Mutations at the interface of a minibinder and a UbiC-associated domain

The target is the UbiC transcription regulator-associated domain-containing protein of Planotetraspora silvatica, or possibly one domain of it.

Target sequence: MQRENVFWADDDPVQRVTTYIPWTIAKGTGLLKDEVPHQYGIHGVFEDKGHTMKHIREEISARMPRAEETQHLRLPPGVPVIDVWHTSVDQDGQPYEVTRFVMRADMTGLLYDVPVE

Starting binder sequence: DVYRVDLAPDVTRNEDDGSYDATVRVRVFDEDGNELDARDVPAEVVEVDEDDNPTGIAVPMSALDPDIPPDMPAYGMIMYLERLQ

Predicted starting complex, target first:
């Protein structure tokens, strides 16, 4: 199962987000019945299926955009993207959800506030 | 299909102590333009110019990724504000 959102700041598309959910998890939920769940409801769907988020893997790269990305984000020439692949991993070490962010690098950035022990 | 999510920052400076109050209005639309959801999320000013005008805010990742619970520790997207002076 796949969901797509485009984030806009005024008239500028700044980020395209694609969420990939395994069919075995999406099956029998409101996610499949032409209903798009409320943004805050999807976390409960994973927990109801026995997946509690225990850690996250993120692969981050900067690159020049593909033609489709230039079109969808209305990118000027020479503007790179930040490409993030986010994987949610449950209590058993099982990946259960993947989200890809493609971000316009001239208008957005990433912030991480990571504790150091 | 592709849903639209509008992000509208609102930053005010507190006159009493010079601190900032920042929120982002998040509005979600389907492909036909029907509004499905609207809420305000807290944001943080992370960049200012020489005159203390806000130039960048951080938006919680939970506003960007519906799989992240709202109380998850701070991972965020920075929005660079185009016309703050």
């Amino acid at each position: 199962m796949q969901r797509e959102n485009v984030f806009w700041a005024d008239d500028d598309p700044v980020q395209r987000v694609t969420t990939y959910i395994p069919w075995t998890i999406a099956k029998g939920t409101g996610l499949l019945k032409d209903e798009v769940p409320h943004q805050y409801g999807i976390h409960g769907v994973f927990e109801d299926k026995g997946h509690t988020m225990k850690h996250i893997r993120e692969e981050i790269s900067a690159r020049m955009p593909r033609a489709e990305e230039t079109q969808h984000l209305r990118l000027p020439p020479g503007v790179p993207v930040i490409d993030v692949w986010h994987t949610s991993v449950d209590q058993d070490g099982q990946p259960y959800e993947v989200t890809r962010f493609v971000m316009r690098a001239d208008m957005t950035g990433l912030l991480y506030d990571v504790p150091v022990e | 299909d592709v849903y639209r999510v509008d992000l509208a920052p609102d930053v005010t400076r507190n006159e009493d102590d010079g601190s900032y109050d920042a929120t982002v209005r998040v509005r979600v639309f389907d492909e036909d333009g029907n509004e499905l959801d609207a809420r305000d999320v807290p944001a943080e000013v992370v960049e200012v110019d020489e005159d203390d005008n806000p130039t960048g805010i951080a938006v919680p990742m939970s506003a960007l990724d519906p799989d992240i619970p709202p109380d998850m520790p701070a991972y965020g997207m920075i929005m660079y504000l185009e016309r703050l002076q």

All structures and binding outcomes described here are computational predictions, not measurements.

The first candidate makes the binder mutations Val2→His, Tyr3→Trp and Asp67→Leu. In the starting design, which serves as the reference, Val2 touches target Glu4, Tyr3 pairs with the target strand at Glu4 and Val6, and Asp67 lies against target Ile42, Phe46 and the like-charged Glu97. The combination is predicted to be harmless, with no clear gain. Trp3 spreads over target Arg3, Asn5, Glu35 and Pro37, and Leu67 removes the charge conflict, but packing lost at binder Val5 and Met61 may offset this.

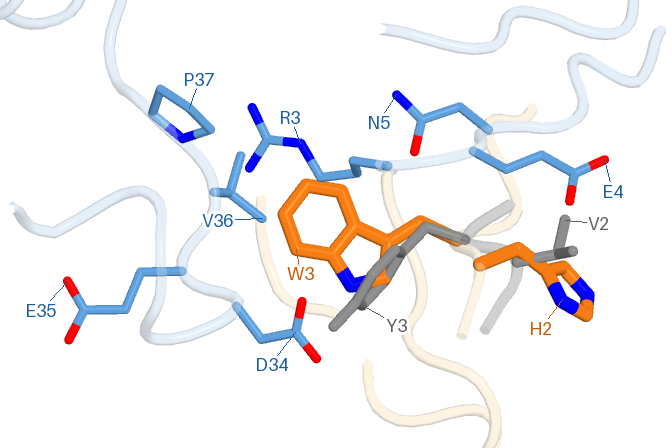
Tyr3→Trp and Val2→His near target Arg3, Glu4, Asn5 and Pro37, with old side chains gray, new ones orange and target residues blue. Dashes in these pictures mark polar contacts in a single prediction; some don't hold up in repeat predictions, and the text doesn't count them.

Arg39→Asn alters a binder strand residue that only grazes target Gln39. Predicted binding is essentially unchanged. Asn39 is just as peripheral, which suggests that this side chain contributes little.

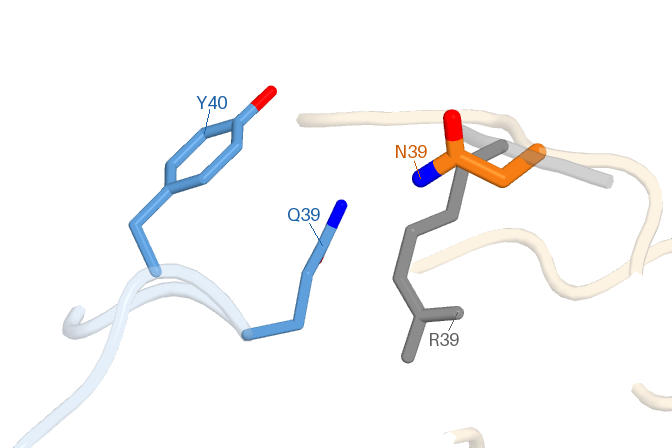
Arg39→Asn with target Gln39 and Tyr40.

The next candidate combines Arg4→Tyr, Val5→Met and Gly76→Phe. Arg4 rests on target Trp8, Val5 pairs with the same target strand, and Gly76 makes a backbone hydrogen bond to target Leu111. The calculation strongly disfavors the set and finds no reliable binding arrangement. Larger side chains may crowd the paired strands, although no single mutation can be blamed.

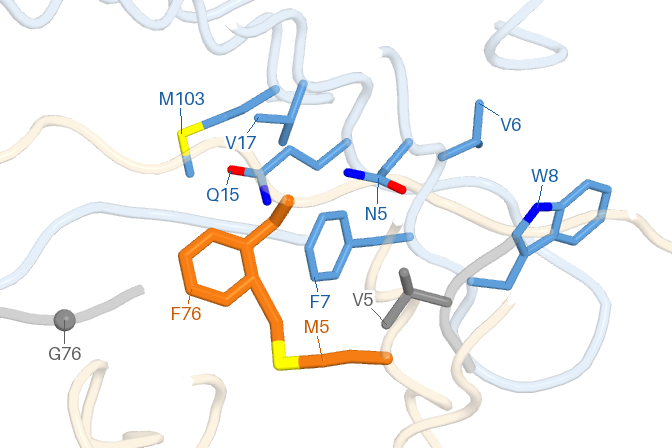
Gly76→Phe and Val5→Met, overlaid on the reference pose, with target Asn5, Phe7, Gln15 and Met103.

Val46→Gly, Pro69→Asp and Met77→Leu replace residues that contact, respectively, target Leu111, target His43 and Met53, and target Met103 and Thr108. This candidate is predicted to bind far more weakly, and its placement on the target is uncertain. Trimming hydrophobic contacts while adding a charge could be responsible.

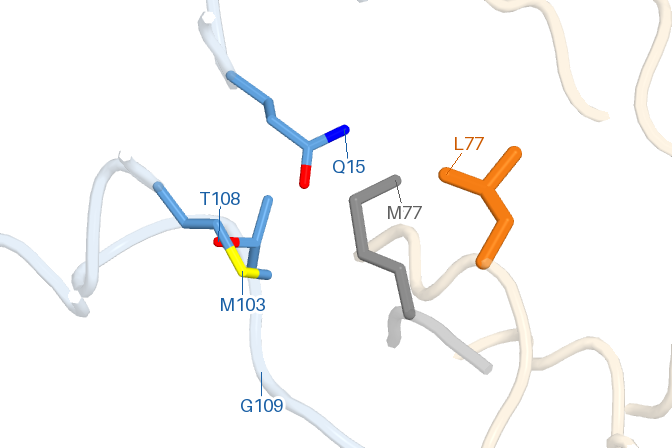
Met77→Leu, overlaid on the reference pose, with target Gln15, Met103 and Thr108.

Arg4→Phe, Asp6→Arg, Val26→Ile and Arg39→Phe are tested together. Arg4 touches target Trp8 and hydrogen-bonds to the backbone of target Asp10, while the other residues make little or no contact. The calculation disfavors the candidate. Phe4 packs against target Val6 and Trp8 but cannot donate the hydrogen bond. Arg6 takes over that bond and forms a salt bridge with target Asp11, apparently without compensating for the other changes.

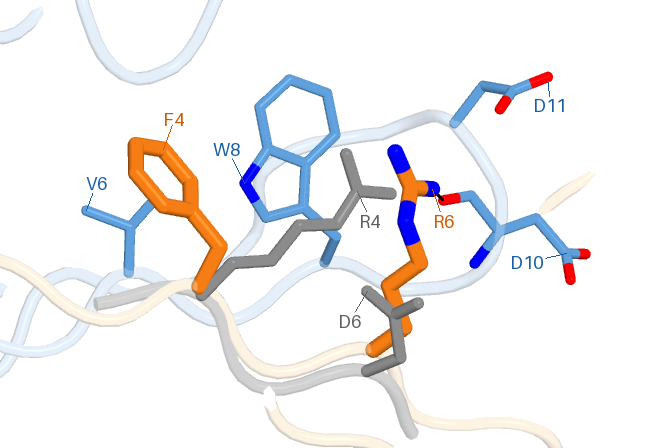
Arg4→Phe and Asp6→Arg with target Val6, Trp8, Asp10 and Asp11.

Tyr75→Lys changes a binder loop residue that leans on target Tyr112. The mutation is predicted to be helpful, and the candidate becomes the reference. Lys75 forms a salt bridge with target Asp113 and a backbone hydrogen bond with target Leu111. Elsewhere, binder Asp67 trades its proximity to target Glu97 for a salt bridge with target Arg3. Better charge matching is the likely benefit.

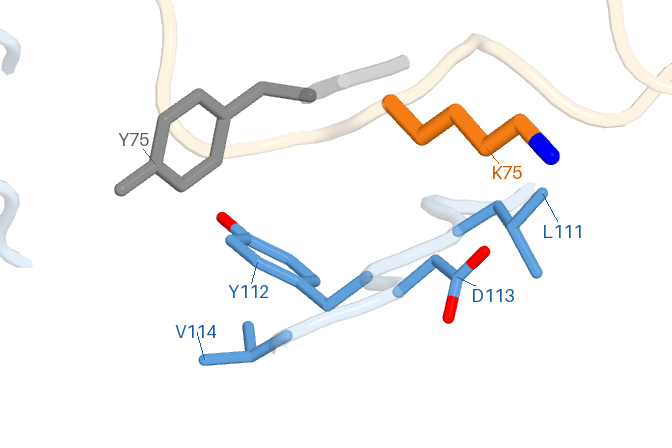
Tyr75→Lys with target Leu111, Tyr112 and Asp113.

Val46→Glu, Lys75→Glu and Met77→Val follow. Val46 now only brushes target Leu111, Lys75 holds its salt bridge, and Met77 lies on target Met103 and Thr108. Together they are predicted to be harmful. Val77 keeps the same partners, but Glu75 loses both the salt bridge and the backbone bond. Charge reversal near target Asp113 is a plausible cause, though it is not isolated.

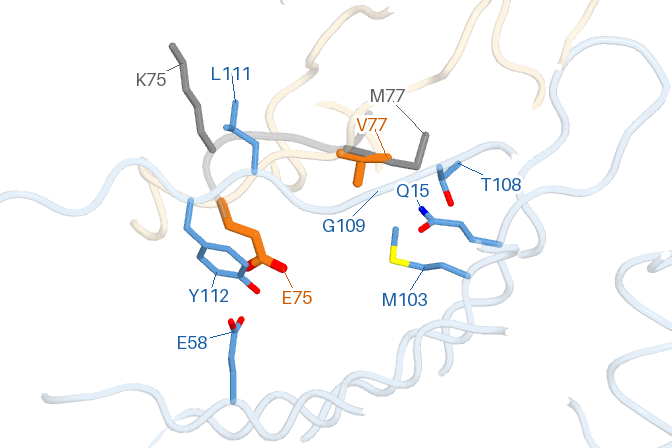
Lys75→Glu and Met77→Val with target Glu58, Met103, Thr108 and Leu111.

Another candidate carries Pro66→Phe, Lys75→Tyr, Met77→Val and Ile78→Thr. Besides the contacts of Lys75 and Met77, it involves those of Pro66 with target Gln39 and Tyr40, and of Ile78 with target Gly109, Leu110 and Leu111. Much weaker binding is predicted, with no dependable model of the complex. The loss of the lysine charge, a more polar strand and an altered loop could each contribute.

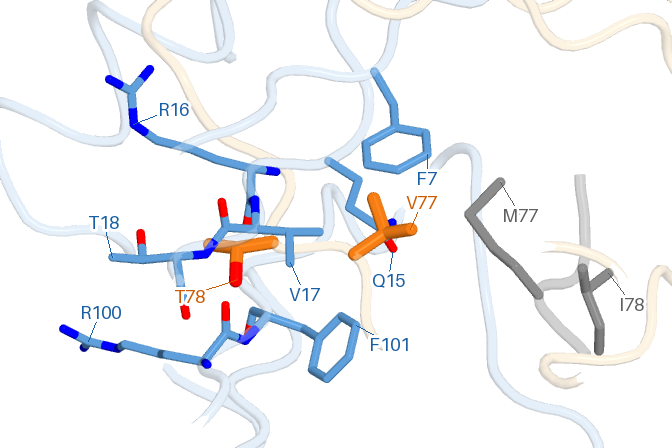
Met77→Val and Ile78→Thr, overlaid on the reference pose, with target Phe7, Gln15, Val17 and Phe101.

Arg4→Trp, alone, replaces the binder side chain lying against target Trp8. It is predicted to be very harmful, leaving the binder without a well-defined position. Tyrosine and phenylalanine here also appeared in disfavored candidates, so the site probably suits a flexible, charged side chain better than a rigid ring.

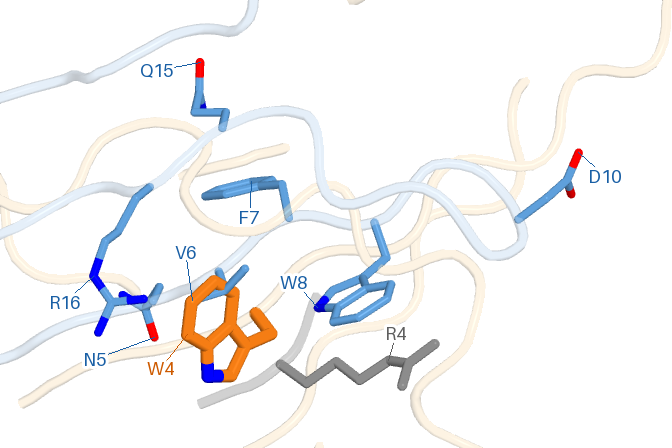
Arg4→Trp, overlaid on the reference pose, with target Val6, Trp8 and Asp10.

Pro66→Phe is then made singly, in the binder loop beside target Gln39 and Tyr40. The calculation strongly disfavors it and again cannot place the binder reliably. Proline may hold the loop in shape, or phenylalanine may be too large. This mutation could by itself account for the outcome of the earlier candidate containing it.

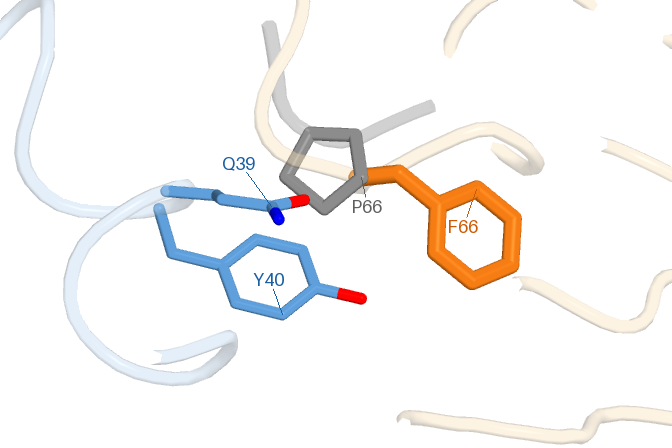
Pro66→Phe, overlaid on the reference pose, with target Gln39 and Tyr40.

Asp6→His, Pro70→Tyr, Tyr80→Leu and Leu84→Phe come as a group. Asp6 skims target Trp8, Pro70 touches target His43, Tyr80 covers target Met107 and Thr108, and Leu84 meets target Ala9 and Met107. The candidate is predicted to bind more weakly. His6 settles on target Trp8 and Phe84 reaches target Val14, but Leu80 loses Thr108 and Tyr70 hardly meets His43. These losses may outweigh the gains.

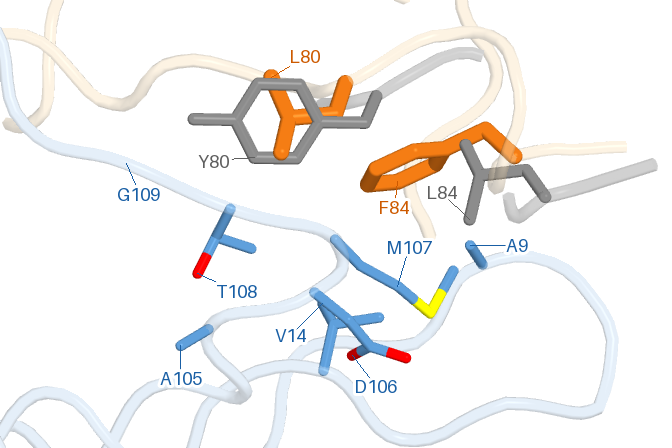
Tyr80→Leu and Leu84→Phe with target Ala9, Val14, Met107 and Thr108.

Asp65→Asn alters a binder loop residue that hydrogen-bonds to target Asn5 and contacts target Phe7. Tighter binding is predicted, and the mutation joins Lys75 in the reference. Asn65 keeps the same contacts, while binder Pro66 gains target Gly41 and binder Arg4 recovers a bond to the target Asp10 backbone. A neutral amide is probably easier to bury beside an aromatic ring than a carboxylate.

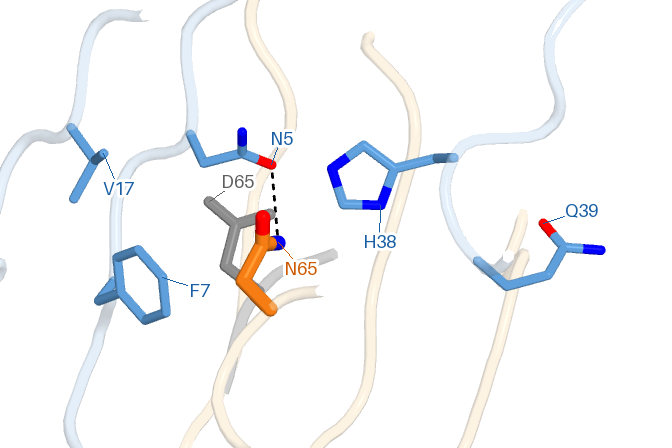
Asp65→Asn with target Asn5, Phe7 and Val17.

Met79→Trp enlarges a binder strand residue in marginal contact with target Ala9 and Met107. The change is predicted to be harmful. Trp79 adds no firm contact, and binder Met61 loses target Leu110, so the extra bulk may disturb neighboring packing.

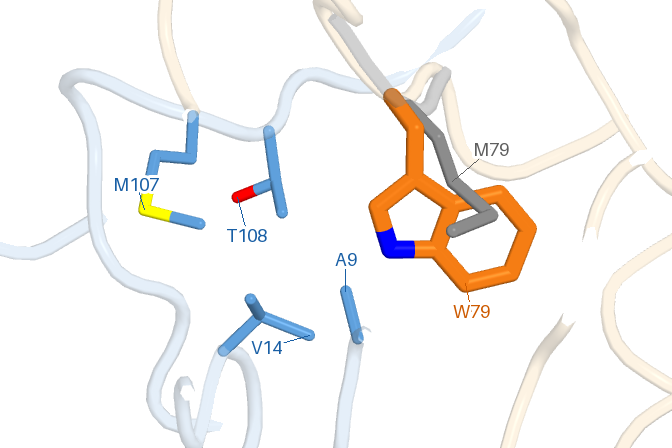
Met79→Trp with target Ala9, Val14 and Met107.

Tyr3→Asn and Pro69→Asp are next combined with Met79→Trp. Tyr3 now hydrogen-bonds to target Asp34 and touches target His38, Pro69 sits against target His43, His86 and Thr99, and Met79 remains marginal. This candidate is predicted to bind more weakly. Asn3 retains only the backbone pairing, Asp69 contacts target His43 and Met53, Trp79 reaches target Ala9, and binder Asn65 loses its hydrogen bond. Since Trp79 is disfavored alone, the result says little about the other two mutations.

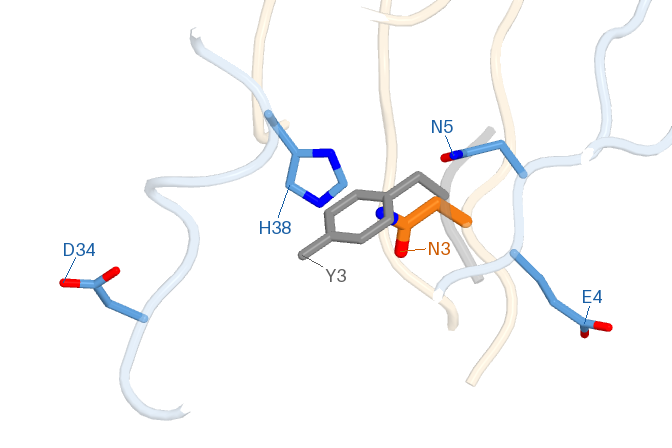
Tyr3→Asn with target Glu4, Asp34 and His38.

Asp1→Ser, Tyr3→Asn and Leu7→Met all fall at the binder's N-terminal end. Asp1 bonds to the target Glu4 backbone but lies near target Asp34, Tyr3 reaches target Asp34 and His38, and Leu7 rests on target Phe7. The calculation favors this candidate, and all three mutations enter the reference. Asn3 and Met7 preserve the strand pairing, and Ser1 makes little contact. Relief of repulsion from Asp34 may explain the gain, and the ring of Tyr3 appears dispensable.

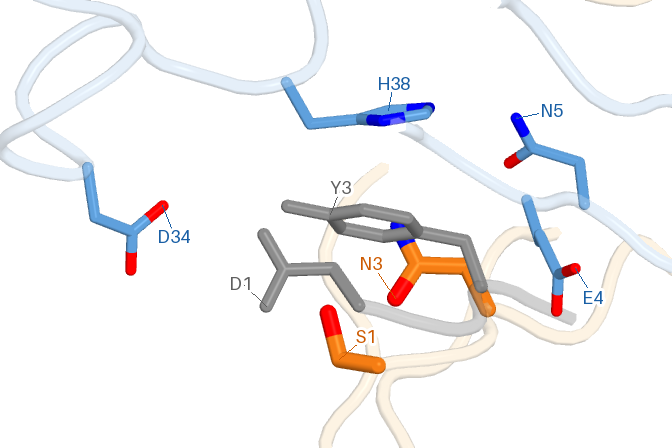
Tyr3→Asn and Asp1→Ser with target Glu4, Asp34 and His38.

Glu31→His, Pro69→Gln, Met72→Gln and Met77→Leu are introduced together. Glu31 has no lasting contact, Pro69 touches target His43, His86 and Thr99, Met72 touches target His86 and Phe101, and Met77 touches target Met103 and Thr108. The candidate is predicted to bind more tightly and becomes the reference. Gln69 hydrogen-bonds to target His43, Ser88, Tyr96 and Glu97, while His31 and Ser1 bond to target Asp34. Gln72 and Leu77 make fewer contacts than their predecessors. The glutamine at 69, able both to donate and to accept hydrogen bonds, is a likely contributor, but the credit cannot be divided.

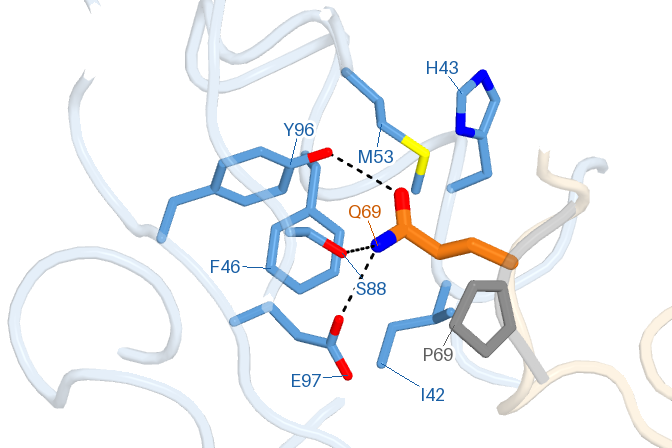
Pro69→Gln with target His43, Phe46, Ser88, Tyr96 and Glu97.

In Ser1→Lys, Lys75→Val and Arg83→Met, each original residue has a polar partner. Ser1 bonds to target Asp34, Lys75 now forms its salt bridge with target Glu58, and Arg83 bonds to the target Asp106 backbone. The set is predicted to be harmful. All these bonds disappear, and Val75 touches only target Tyr112, having lost target Phe101 and Leu110. The result is consistent with a preference for a long, positive side chain at 75.

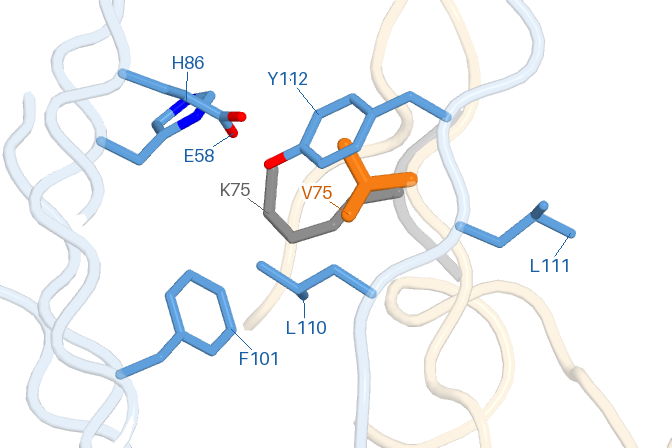
Lys75→Val with target Glu58, Phe101, Leu110 and Tyr112.

Leu64→Ile reshapes a binder loop residue in contact with target Phe7. The calculation disfavors it. Ile64 still touches Phe7, but binder Gln69 loses its bonds to target Ser88 and Glu97, and binder Ile68 loses target Val17. Branching closer to the backbone may shift the whole loop.

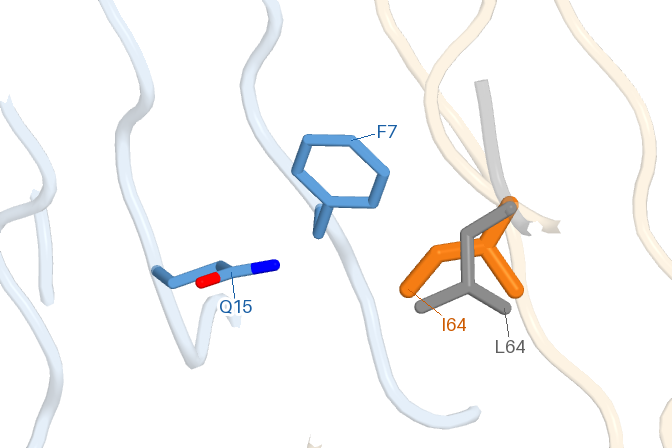
Leu64→Ile with target Phe7 and Gln15.

The best design is therefore the reference carrying Ser1, Asn3, Met7, His31, Asn65, Gln69, Gln72, Lys75 and Leu77. It is predicted to bind far more tightly than the starting design, with a confidently modelled interface.

Final binder sequence: SVNRVDMAPDVTRNEDDGSYDATVRVRVFDHDGNELDARDVPAEVVEVDEDDNPTGIAVPMSALNPDIQPDQPAKGLIMYLERLQ

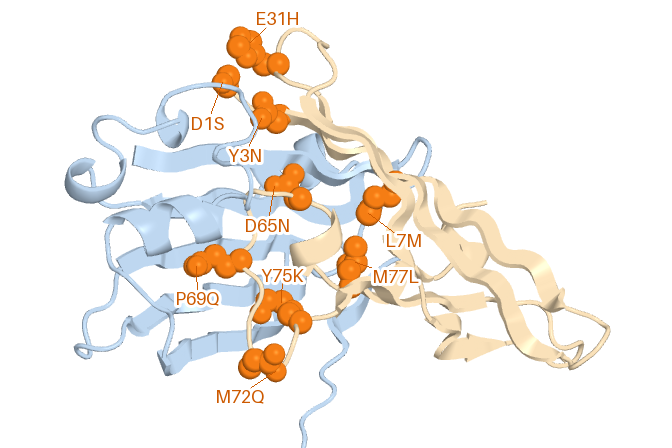
The final complex, with the target pale blue, the binder pale orange and side chains that differ from the start as orange spheres.

The predictions favor a binder that pairs backbone to backbone with two target strands and places a loop against the surface between them. Binder positions 3, 5 and 7 pair with target Glu4, Val6 and Trp8, with the flexible Arg4 lying on Trp8. Binder Gly76, Ile78 and Tyr80 pair with target Leu111, Gly109 and Met107, the latter two binder residues adding hydrophobic packing. In the loop, the calculation favors leucine at 64 and a neutral amide at 65 beside target Phe7, and proline at 66. It favors lysine at 75, within reach of target Glu58 or Asp113. On evidence from combined mutations only, it also favors glutamine at 69 among the polar groups around target His43, and uncharged hydrogen-bonding residues at 1 and 31 near target Asp34.

The predictions argue against aromatic rings at binder positions 4 and 66, tryptophan at 79 and isoleucine at 64, and less certainly against acidic residues at 1, 69 and 75. Overall, they favor matching charges and hydrogen bonds on this target over adding bulk.